Tuning a nanobody against an ANTAR domain-containing protein

A tryptophan on a helix is the most distinctive residue of this site, with leucines, glycines and charged side chains around it. The target is an ANTAR domain-containing protein, possibly just one domain of it, and the binder is a nanobody. All structures and binding effects here are computed predictions, not experimental measurements.

Target sequence: MERASHDSGDAADRLRELQKEVEQLKEAVTSHAVVDQAIGMVVALGRITPEQGWTVLKEVSQHTNTKLRHVAELVLAWGGGTGEMPEEIRAELEKALGRCGPTQIPGTPQE

Starting nanobody: QVQLVESGGGLVQPGGSLRLSCAASGFILYERFVNWYRQVPGQGLEWVTSITTKGETDYADSVKGRFTVSRDNPKSTVSLQMNSLKPEDTGVYYCMALNLTYLVLYHWGQGTQVTVSS

Predicted starting complex, target first:
């Protein structure tokens, strides 16, 4: 079978498209990793599930009009000791932890 | 010796009012984000309301307009004024103090029973 002449001279255009897709995928992977790390921190702080941790971060993002990745970066910088959490972000994080966090009354002194 | 103690629960008829109090012992409550929860029969734990250190408040839709949360910083207490009570408000009410900087994120009270019944 011969190589089809329909294999167009658009190879340069296709390469450019693939390169753009690769760069977009790299950015997506980096963004997901940062958010996942922040979820882990919120899970530890709140003693909640990862699904609840994601919900907490999403609510903070929505209520502060701050991109989810940026919220995650602020949480990670604060937790790592390399930055202070802005008061608006901290307040919304505490609000979200109260609303979305505990689903059980913790073990208190029992008689 | 850190404690939260709720008080003010009781039996009340529909349409009645109660005022719950949450008092801290061994720490200063006005530096804490405070939440109220209730455990309603047949349901799990339900968030009711919050008050921030700056006095900003938020309410669950089911209680908005009927309940008012407030804080008295000199007395280190948080109060929940409950008006126009309904049978579905029956449950055990808990206060919780939240602070992100502590290893133990949540401090819980023992709960106070609220019963709304004819």
């Amino acid at each position: 079978m011969e190589r089809a002449s329909h294999d167009s001279g658009d190879a340069a255009d296709r390469l450019r498209e693939l390169q753009k897709e690769v760069e977009q995928l790299k950015e997506a992977v980096t963004s997901h990793a940062v958010v996942d790390q922040a979820i882990g921190m919120v899970v530890a702080l709140g003693r909640i599930t990862p699904e609840q941790g994601w919900t907490v971060l999403k609510e903070v993002s929505q209520h502060t009009n701050t991109k989810l990745r940026h919220v995650a970066e602020l949480v990670l910088a604060w937790g790592g000791g390399t930055g202070e959490m802005p008061e608006e972000i901290r307040a919304e994080l505490e609000k979200a932890l109260g609303r979305c966090g505990p689903t059980q009354i913790p073990g208190t002194p029992q008689e | 010796q850190v404690q939260l103690v709720e008080s003010g629960g009781g039996l009340v008829q529909p349409g009645g009012s109660l005022r719950l109090s949450c008092a801290a012992s061994g720490f200063i409550l006005y530096e804490r984000f405070v939440n109220w929860y209730r455990q309603v029969p047949g349901q799990g734990l339900e968030w009711v309301t919050s008050i921030t250190t700056k006095g900003e408040t938020d309410y669950a839709d089911s209680v908005k307009g009927r309940f008012t949360v407030s804080r008295d910083n000199p007395k280190s207490t948080v109060s929940l004024q409950m008006n126009s009570l309904k049978p579905e408000d029956t449950g055990v009410y808990y206060c919780m103090a939240l602070n992100l900087t502590y290893l133990v994120l949540y401090h819980w009270g023992q709960g106070t029973q609220v019963t709304v019944s004819s």

Numbering runs sequentially along each chain, without an antibody scheme. Each candidate is made from the best design so far, the working design, and compared with it. Substitutions are always in the binder.

Start with Leu100→Arg in CDR3. The starting nanobody cannot be placed reliably on the target, so the leucine has no contacts to report. Honestly, the mutant looks like a wash in the prediction. The arginine forms salt bridges with target Glu87 and Glu94 and a backbone hydrogen bond to Arg90, but nearness to Arg90's positive charge may offset those gains. It is not kept.

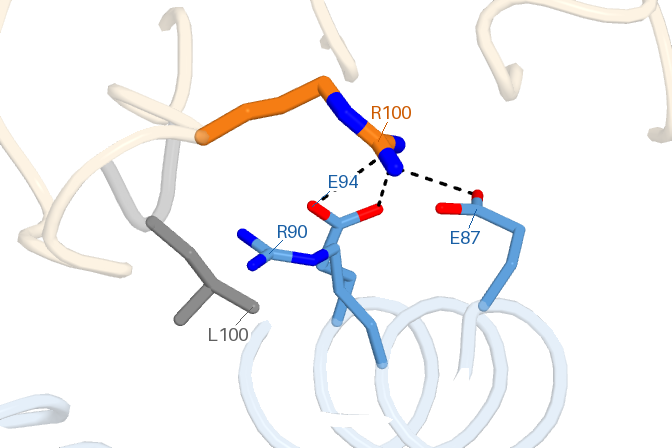
Leu100→Arg by target Glu87, Arg90 and Glu94, with the old binder laid onto the new pose, the old side chain gray, the new one orange and target residues blue. These views use one predicted model apiece and draw its polar contacts as dashes; the discussion ignores those that don't recur across predictions.

Next, Asp58→Ser in CDR2 comes with Tyr106→Phe in CDR3, again with no dependable earlier contacts. Predicted affinity is neither gained nor lost. Ser58 finds no lasting partner, while Phe106 rests against target Leu45 and Gly46, apparently to little effect. The starting design stays.

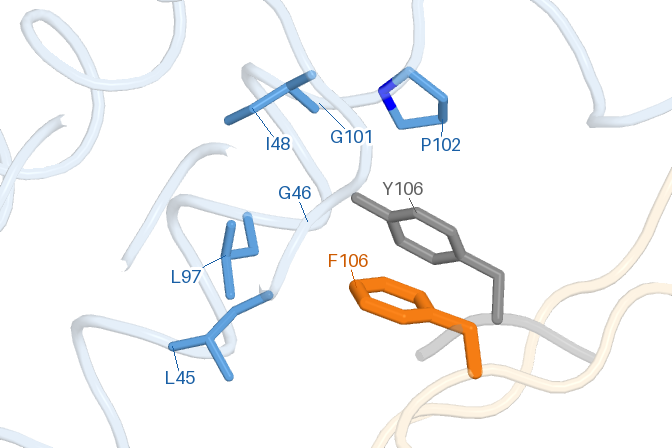
Tyr106→Phe near target Leu45, Gly46, Ile48 and Leu97.

Tyr106→Leu changes that same unplaced tyrosine on its own. Modelled binding is essentially unchanged. The leucine only grazes target Leu45 and is dropped. Neither greasy replacement at 106 seems enough to improve this starting point.

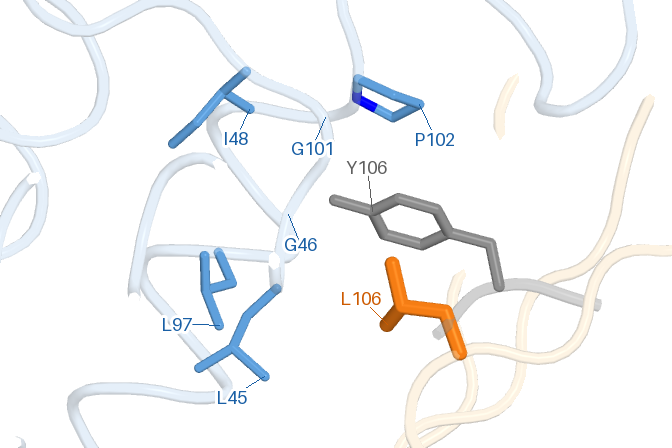
Tyr106→Leu near target Leu45, Gly46, Ile48 and Leu97.

Asn99→Arg replaces another CDR3 residue whose contacts are uncertain. Predicted binding after this substitution is stronger, and it becomes the working design. The arginine makes only light contact with target Glu94. Attraction to that acid is plausible, but so faint a contact does not really explain the gain.

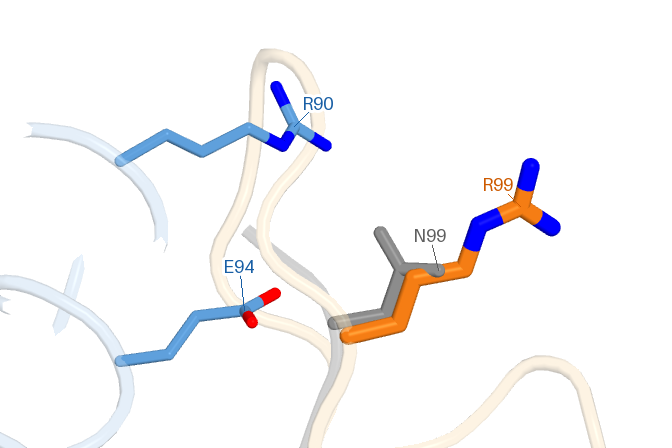
Asn99→Arg beside target Arg90 and Glu94.

Leu103→Glu puts an acid where a CDR3 leucine just brushes target Leu45. Honestly, the modelled result looks about even. The glutamate brushes Leu45 too, suggesting that this position is peripheral. Binder Phe33 and Tyr102 pick up target Ala91 and Trp78, while Val104 loses its hydrogen bonds to target Leu45 and Arg47 and its contact with Gly46. These shifts may cancel, and Leu103 stays.

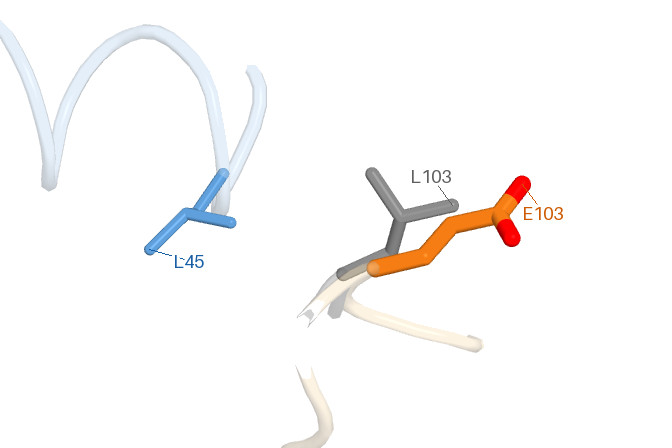
Leu103→Glu beside target Leu45.

Now take Leu100→Ile with Val104→Ile, both in CDR3. Leu100 lies against target Trp78, Leu93 and Glu94, with backbone hydrogen bonds to Arg90 and Glu94. Val104 contacts target Leu45, Gly46 and Leu97, with backbone hydrogen bonds to Leu45 and Arg47. As a result of the pair, a great deal of predicted affinity is gained, and both are carried forward.

Ile100 keeps the leucine's packing and the Glu94 bond, and now leans on Arg90 instead of bonding to it. Ile104 gives up the valine's hydrogen bonds but reaches Trp78, and binder Thr101 gains a backbone hydrogen bond to Trp78. The isoleucines probably fit this largely nonpolar surface more snugly, though neither can be credited separately.

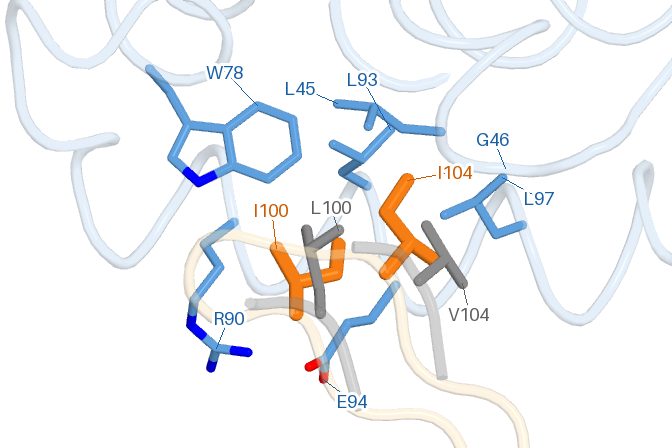
Leu100→Ile and Val104→Ile among target Leu45, Gly46, Trp78, Arg90, Leu93, Glu94 and Leu97.

Tyr106→Lys removes a ring that now lies against target Gly46 and Arg47 and hydrogen-bonds to the Gly46 backbone. Predicted binding is impaired. Lysine keeps the hydrogen bond but loses the packing, which may be the cost here, despite new contacts from binder Asn35 and Tyr37 to target Gly98 and Gly101. The working design is unchanged.

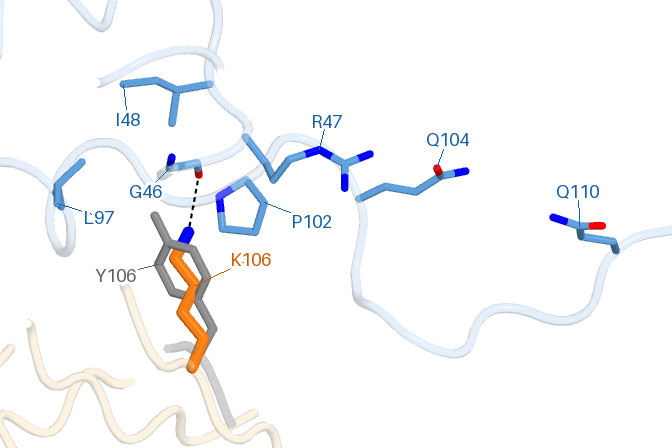
Tyr106→Lys near target Gly46, Arg47 and Ile48.

Asp58→Trp and Tyr102→Trp add bulk to CDR2 and CDR3. Asp58 forms a salt bridge with target Arg99, and Tyr102 skims target Trp78. Binding is computed to be weaker, so neither is kept. Trp58 rests on target Lys95, while Trp102 gets no better hold on Trp78. The lost salt bridge is the likeliest cause, though the pair does not isolate it.

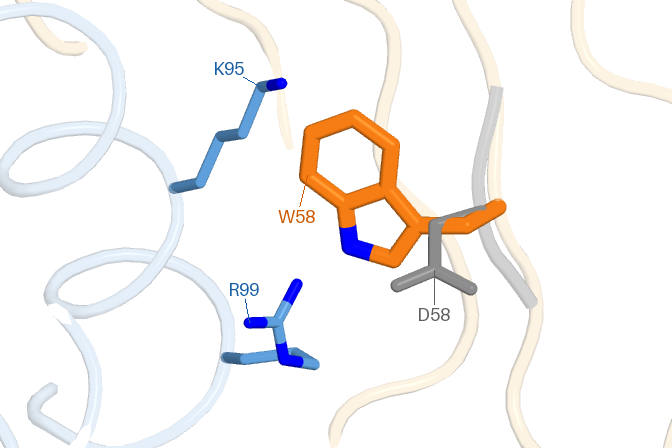
Asp58→Trp near target Lys95 and Arg99.

Thr52→Asn in CDR2 and Tyr102→Leu replace residues in light contact with target Lys95 and Trp78, respectively. Honestly, this mutant looks like a step backward in the model, and it is set aside. Leu102 still skims Trp78, but Asn52 has no stable contact, and binder Glu56 loses its salt bridge with Lys95. A looser CDR2 could account for the drop.

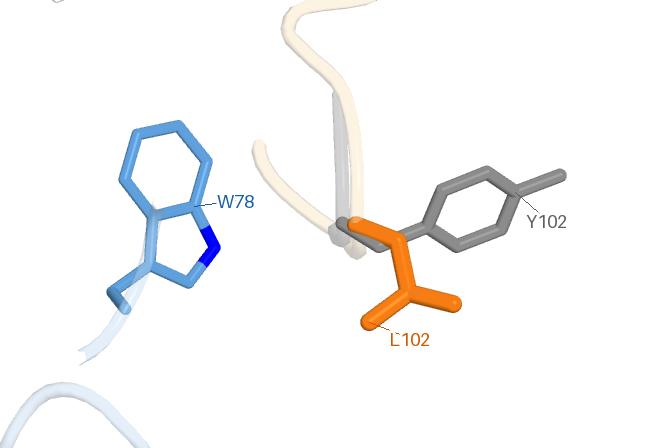
Tyr102→Leu beside target Trp78.

Leu98→Phe enlarges a CDR3 residue nestled against target Glu94 and Leu97. Much predicted affinity is lost, and the leucine stays. The phenylalanine contacts only Glu94. Binder Ile104 comes off target Gly46 and Leu97, and Ile100 trades its packing against Arg90 for a backbone hydrogen bond. The ring seems too bulky to let the rest of the loop sit properly.

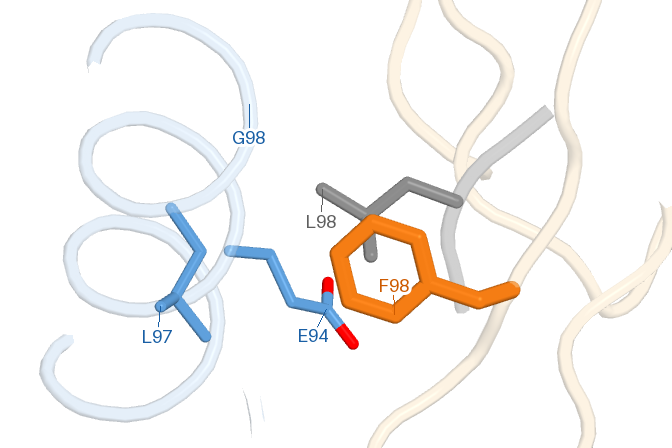
Leu98→Phe near target Glu94, Leu97 and Gly98.

Thr101→Asn, Leu103→Gln and Tyr106→Ala arrive together in CDR3. Thr101 has the backbone hydrogen bond to target Trp78, Leu103 grazes Leu45 and Trp78, and Tyr106 holds Gly46 and Arg47. Modelled binding is severely impaired, and all are discarded. Asn101 lies against target Arg90 instead, Gln103 and Ala106 make no lasting contact, and binder Ile104 leaves Gly46 and Leu97. New framework contacts with target Gly98, Gly101 and Pro102 apparently cannot make up for a loosened CDR3.

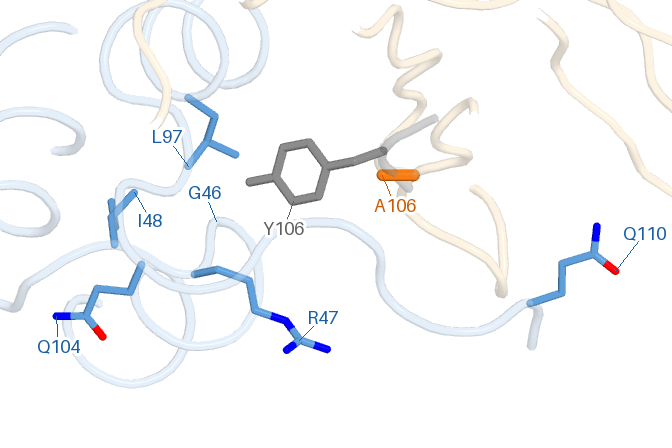
Tyr106→Ala near target Gly46, Arg47 and Ile48.

Phe33→Asn shrinks a CDR1 residue that presses against target Glu94 and Lys95. Predicted binding is stronger, and this becomes the working design. The asparagine only brushes those two, while binder Asn35 and Tyr37 reach target Gly98 and Gly101. A small polar group may suit the charged neighbors and let the nanobody settle closer, even though binder Arg99 now sits near the like charge of target Arg90.

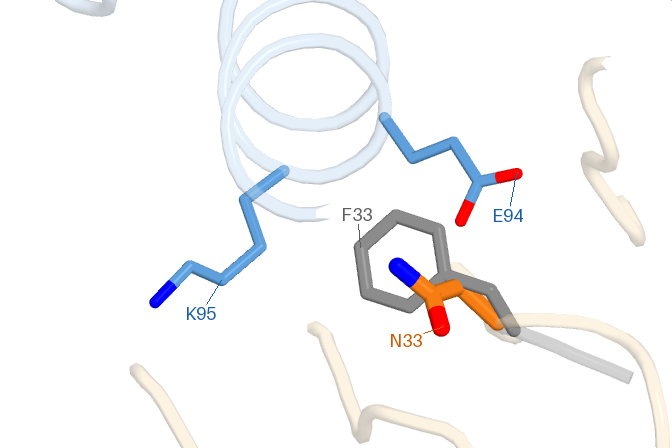
Phe33→Asn beside target Glu94 and Lys95.

Next come Asp58→Glu, Leu103→Thr and Tyr106→Lys. Asp58 pairs with target Arg99, Leu103 grazes Leu45 and Trp78, and Tyr106 contacts Gly46 and bonds to its backbone. Honestly, the mutant looks like a predicted improvement, and all three are carried forward.

Each new residue keeps its predecessor's contacts, while salt bridges from binder Glu56 to target Lys95 and from binder Arg99 to target Glu94 disappear, so the contacts do not explain the gain. Lys106 alone was unfavorable earlier. Either its companions outweigh it or it fits better in this background, where it also lies against Gly46.

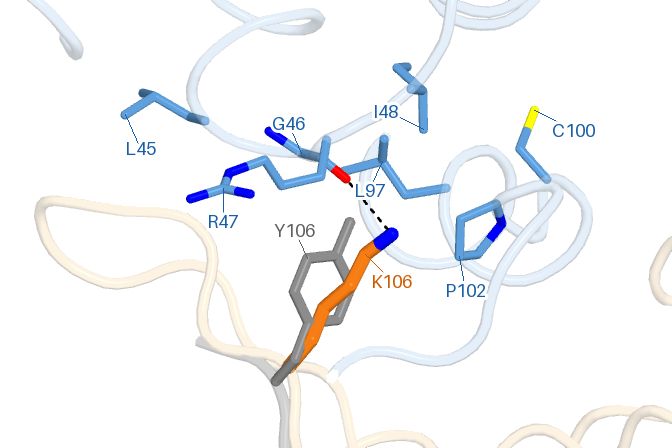
Tyr106→Lys near target Leu45, Gly46, Arg47 and Ile48.

Asn35→Phe in CDR1 joins Tyr102→Pro and Ile104→Val. Asn35 touches target Gly98, Tyr102 skims Trp78, and Ile104 covers Leu45, Gly46 and Leu97. Predicted affinity is lost, and none is kept. Phe35 and Pro102 retain the old contacts, and binder Asn33 gains a hydrogen bond to target Glu94. However, Val104 loses hold, binder Leu98 leaves target Leu97, and Thr101 loses its Trp78 bond. Valine made contact here earlier, so the proline or phenylalanine may share responsibility for shifting the loop.

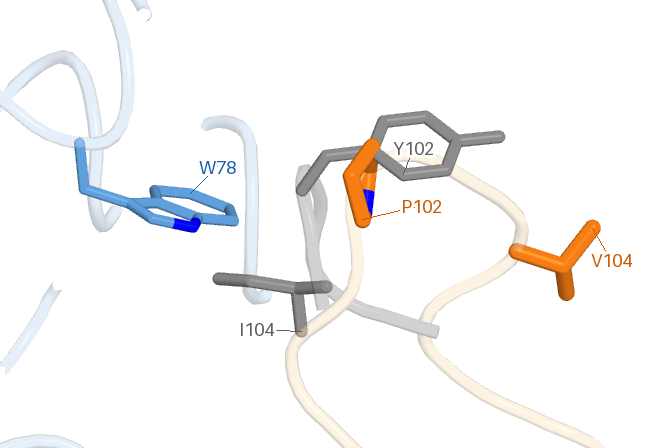
Ile104→Val and Tyr102→Pro with target Trp78, the old binder laid onto the new pose.

Consider Asn33→Arg, Ile100→Glu and Lys106→Trp. Asn33 brushes target Glu94 and Lys95, and Lys106 holds Gly46. Ile100 now sits among target Trp78, Arg90, Leu93, Glu94 and Leu97. Binding is predicted to be badly impaired, and the candidate is dropped. It can no longer be positioned with any certainty. An acid in a greasy spot next to Glu94 is a reasonable suspect, but the other substitutions could contribute.

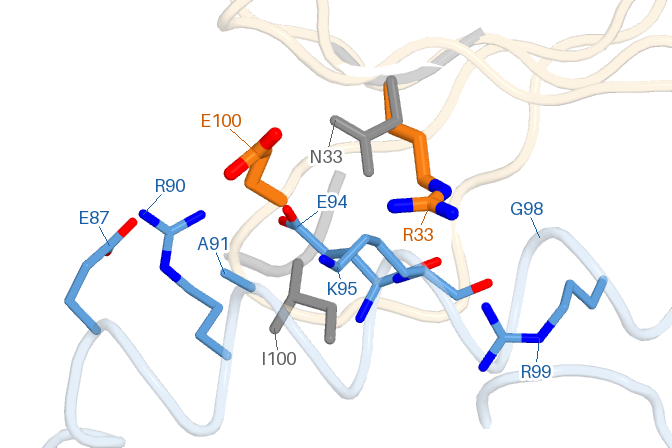
Ile100→Glu and Asn33→Arg near target Arg90, Glu94 and Lys95, the variant laid onto the earlier design's pose.

Asn33→Glu, Thr52→Tyr and Ile100→Tyr alter the light contact with target Glu94 and Lys95, the threonine now resting on Lys95, and the isoleucine beside Trp78. Computed binding is far weaker, so the working design stands. Again there is no trustworthy placement. Tyrosine may be too large for the space at 100, or Glu33 may repel target Glu94, and this candidate cannot separate the possibilities.

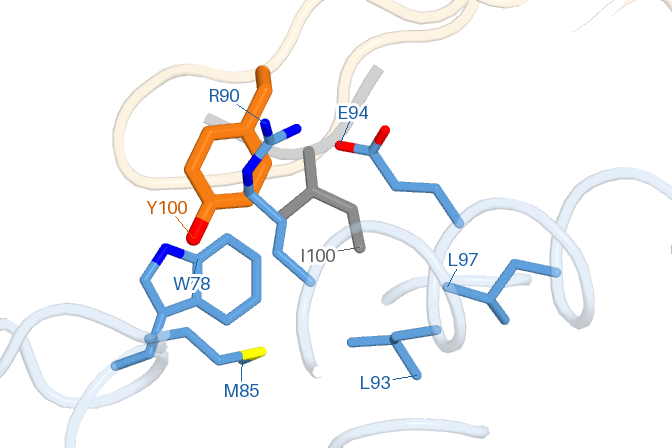
Ile100→Tyr among target Trp78, Met85, Arg90, Leu93, Glu94 and Leu97.

Ile104→Phe alone tests the residue spanning target Leu45, Gly46 and Leu97. Honestly, it looks like a predicted step backward, and isoleucine stays. The ring keeps only Leu45, and binder Thr101 loses its hydrogen bond to target Trp78. Shape probably matters more here than sheer hydrophobic area.

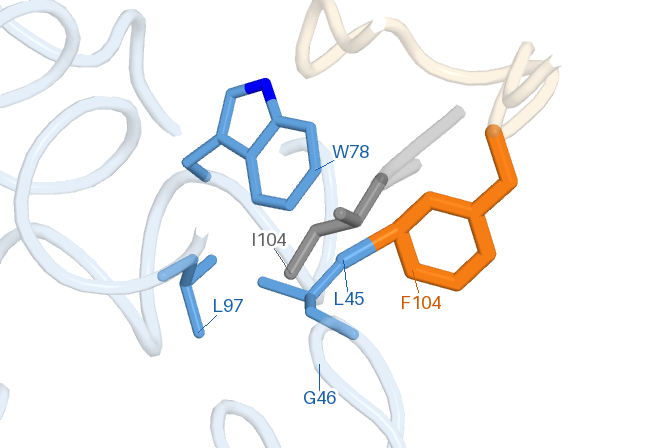
Ile104→Phe near target Leu45, Gly46, Trp78 and Leu97.

Glu56→Phe in CDR2, where the glutamate now just brushes target Lys95, is paired with Ile104→Trp at that same patch of Leu45, Gly46 and Leu97. A large amount of predicted affinity is lost, and neither is kept. Phe56 still brushes Lys95, while Trp104 reaches both leucines but not Gly46. That is consistent with aromatics fitting poorly at 104, though the lost acid may also count.

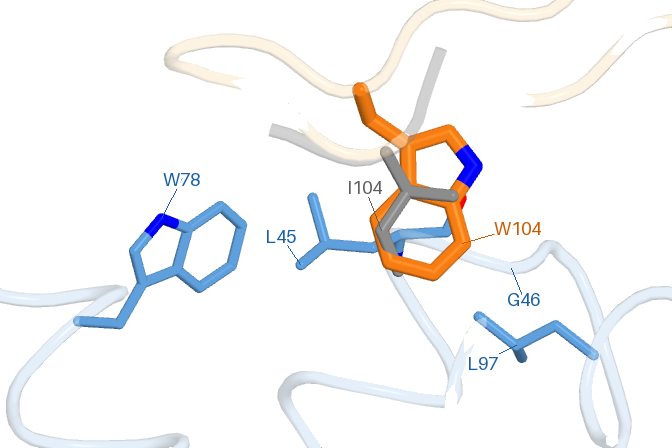
Ile104→Trp near target Leu45, Gly46, Trp78 and Leu97.

Thr52→Val, Ile100→Gly and Thr101→Lys change the threonine on target Lys95, the isoleucine between Trp78 and the Arg90 to Leu97 stretch, and the threonine bonded to Trp78. Modelled binding is heavily impaired, and the candidate is rejected. Val52 still rests on Lys95, but Gly100 holds nothing and Lys101 merely grazes Trp78 and Arg90. Binder Tyr37 gains target Cys100 and Gly101, and Glu56 regains its Lys95 salt bridge, yet these probably cannot replace the missing CDR3 anchor.

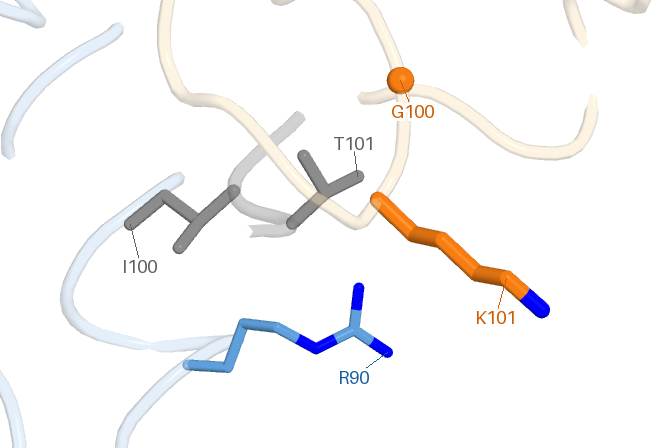
Ile100→Gly and Thr101→Lys with target Arg90, the old binder laid onto the new pose.

The best design overall carries Phe33→Asn, Asp58→Glu, Asn99→Arg, Leu100→Ile, Leu103→Thr, Val104→Ile and Tyr106→Lys. It is predicted to bind far better than the start, with a confidently modelled interface.

Final sequence: QVQLVESGGGLVQPGGSLRLSCAASGFILYERNVNWYRQVPGQGLEWVTSITTKGETEYADSVKGRFTVSRDNPKSTVSLQMNSLKPEDTGVYYCMALRITYTILKHWGQGTQVTVSS

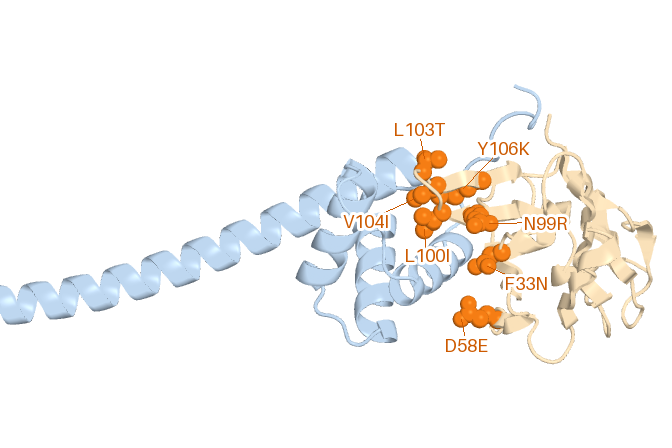
The whole final complex, with the target pale blue, the binder pale orange and side chains that differ from the start as orange spheres.

So what does this target want? The predictions favor medium-sized aliphatic side chains in CDR3: Ile100 against target Trp78, Leu93 and Leu97, Ile104 across Leu45, Gly46 and Leu97, and Leu98 against Glu94 and Leu97. Backbone hydrogen bonds from Ile100 to Glu94 and from Thr101 to Trp78 accompany that packing, and Lys106 bonds to the Gly46 backbone.

Around this core, the predictions favor a small polar residue at binder position 33, arginine at 99, an acid at 58 facing target Arg99, and threonine at 52 against Lys95. Position 103 appears tolerant, while the best choice at 106 seems to depend on context. Binder Asn35 and framework Tyr37 meet target Gly98, binder Trp47 meets Arg99, and binder Leu45 and Trp108 meet Pro102.

They argue most directly against aromatic rings at 98 and 104. On weaker evidence from combined substitutions, they also disfavor glutamate, tyrosine or glycine at 100, replacing Thr101, and giving up the acid at 58 once its salt bridge has formed.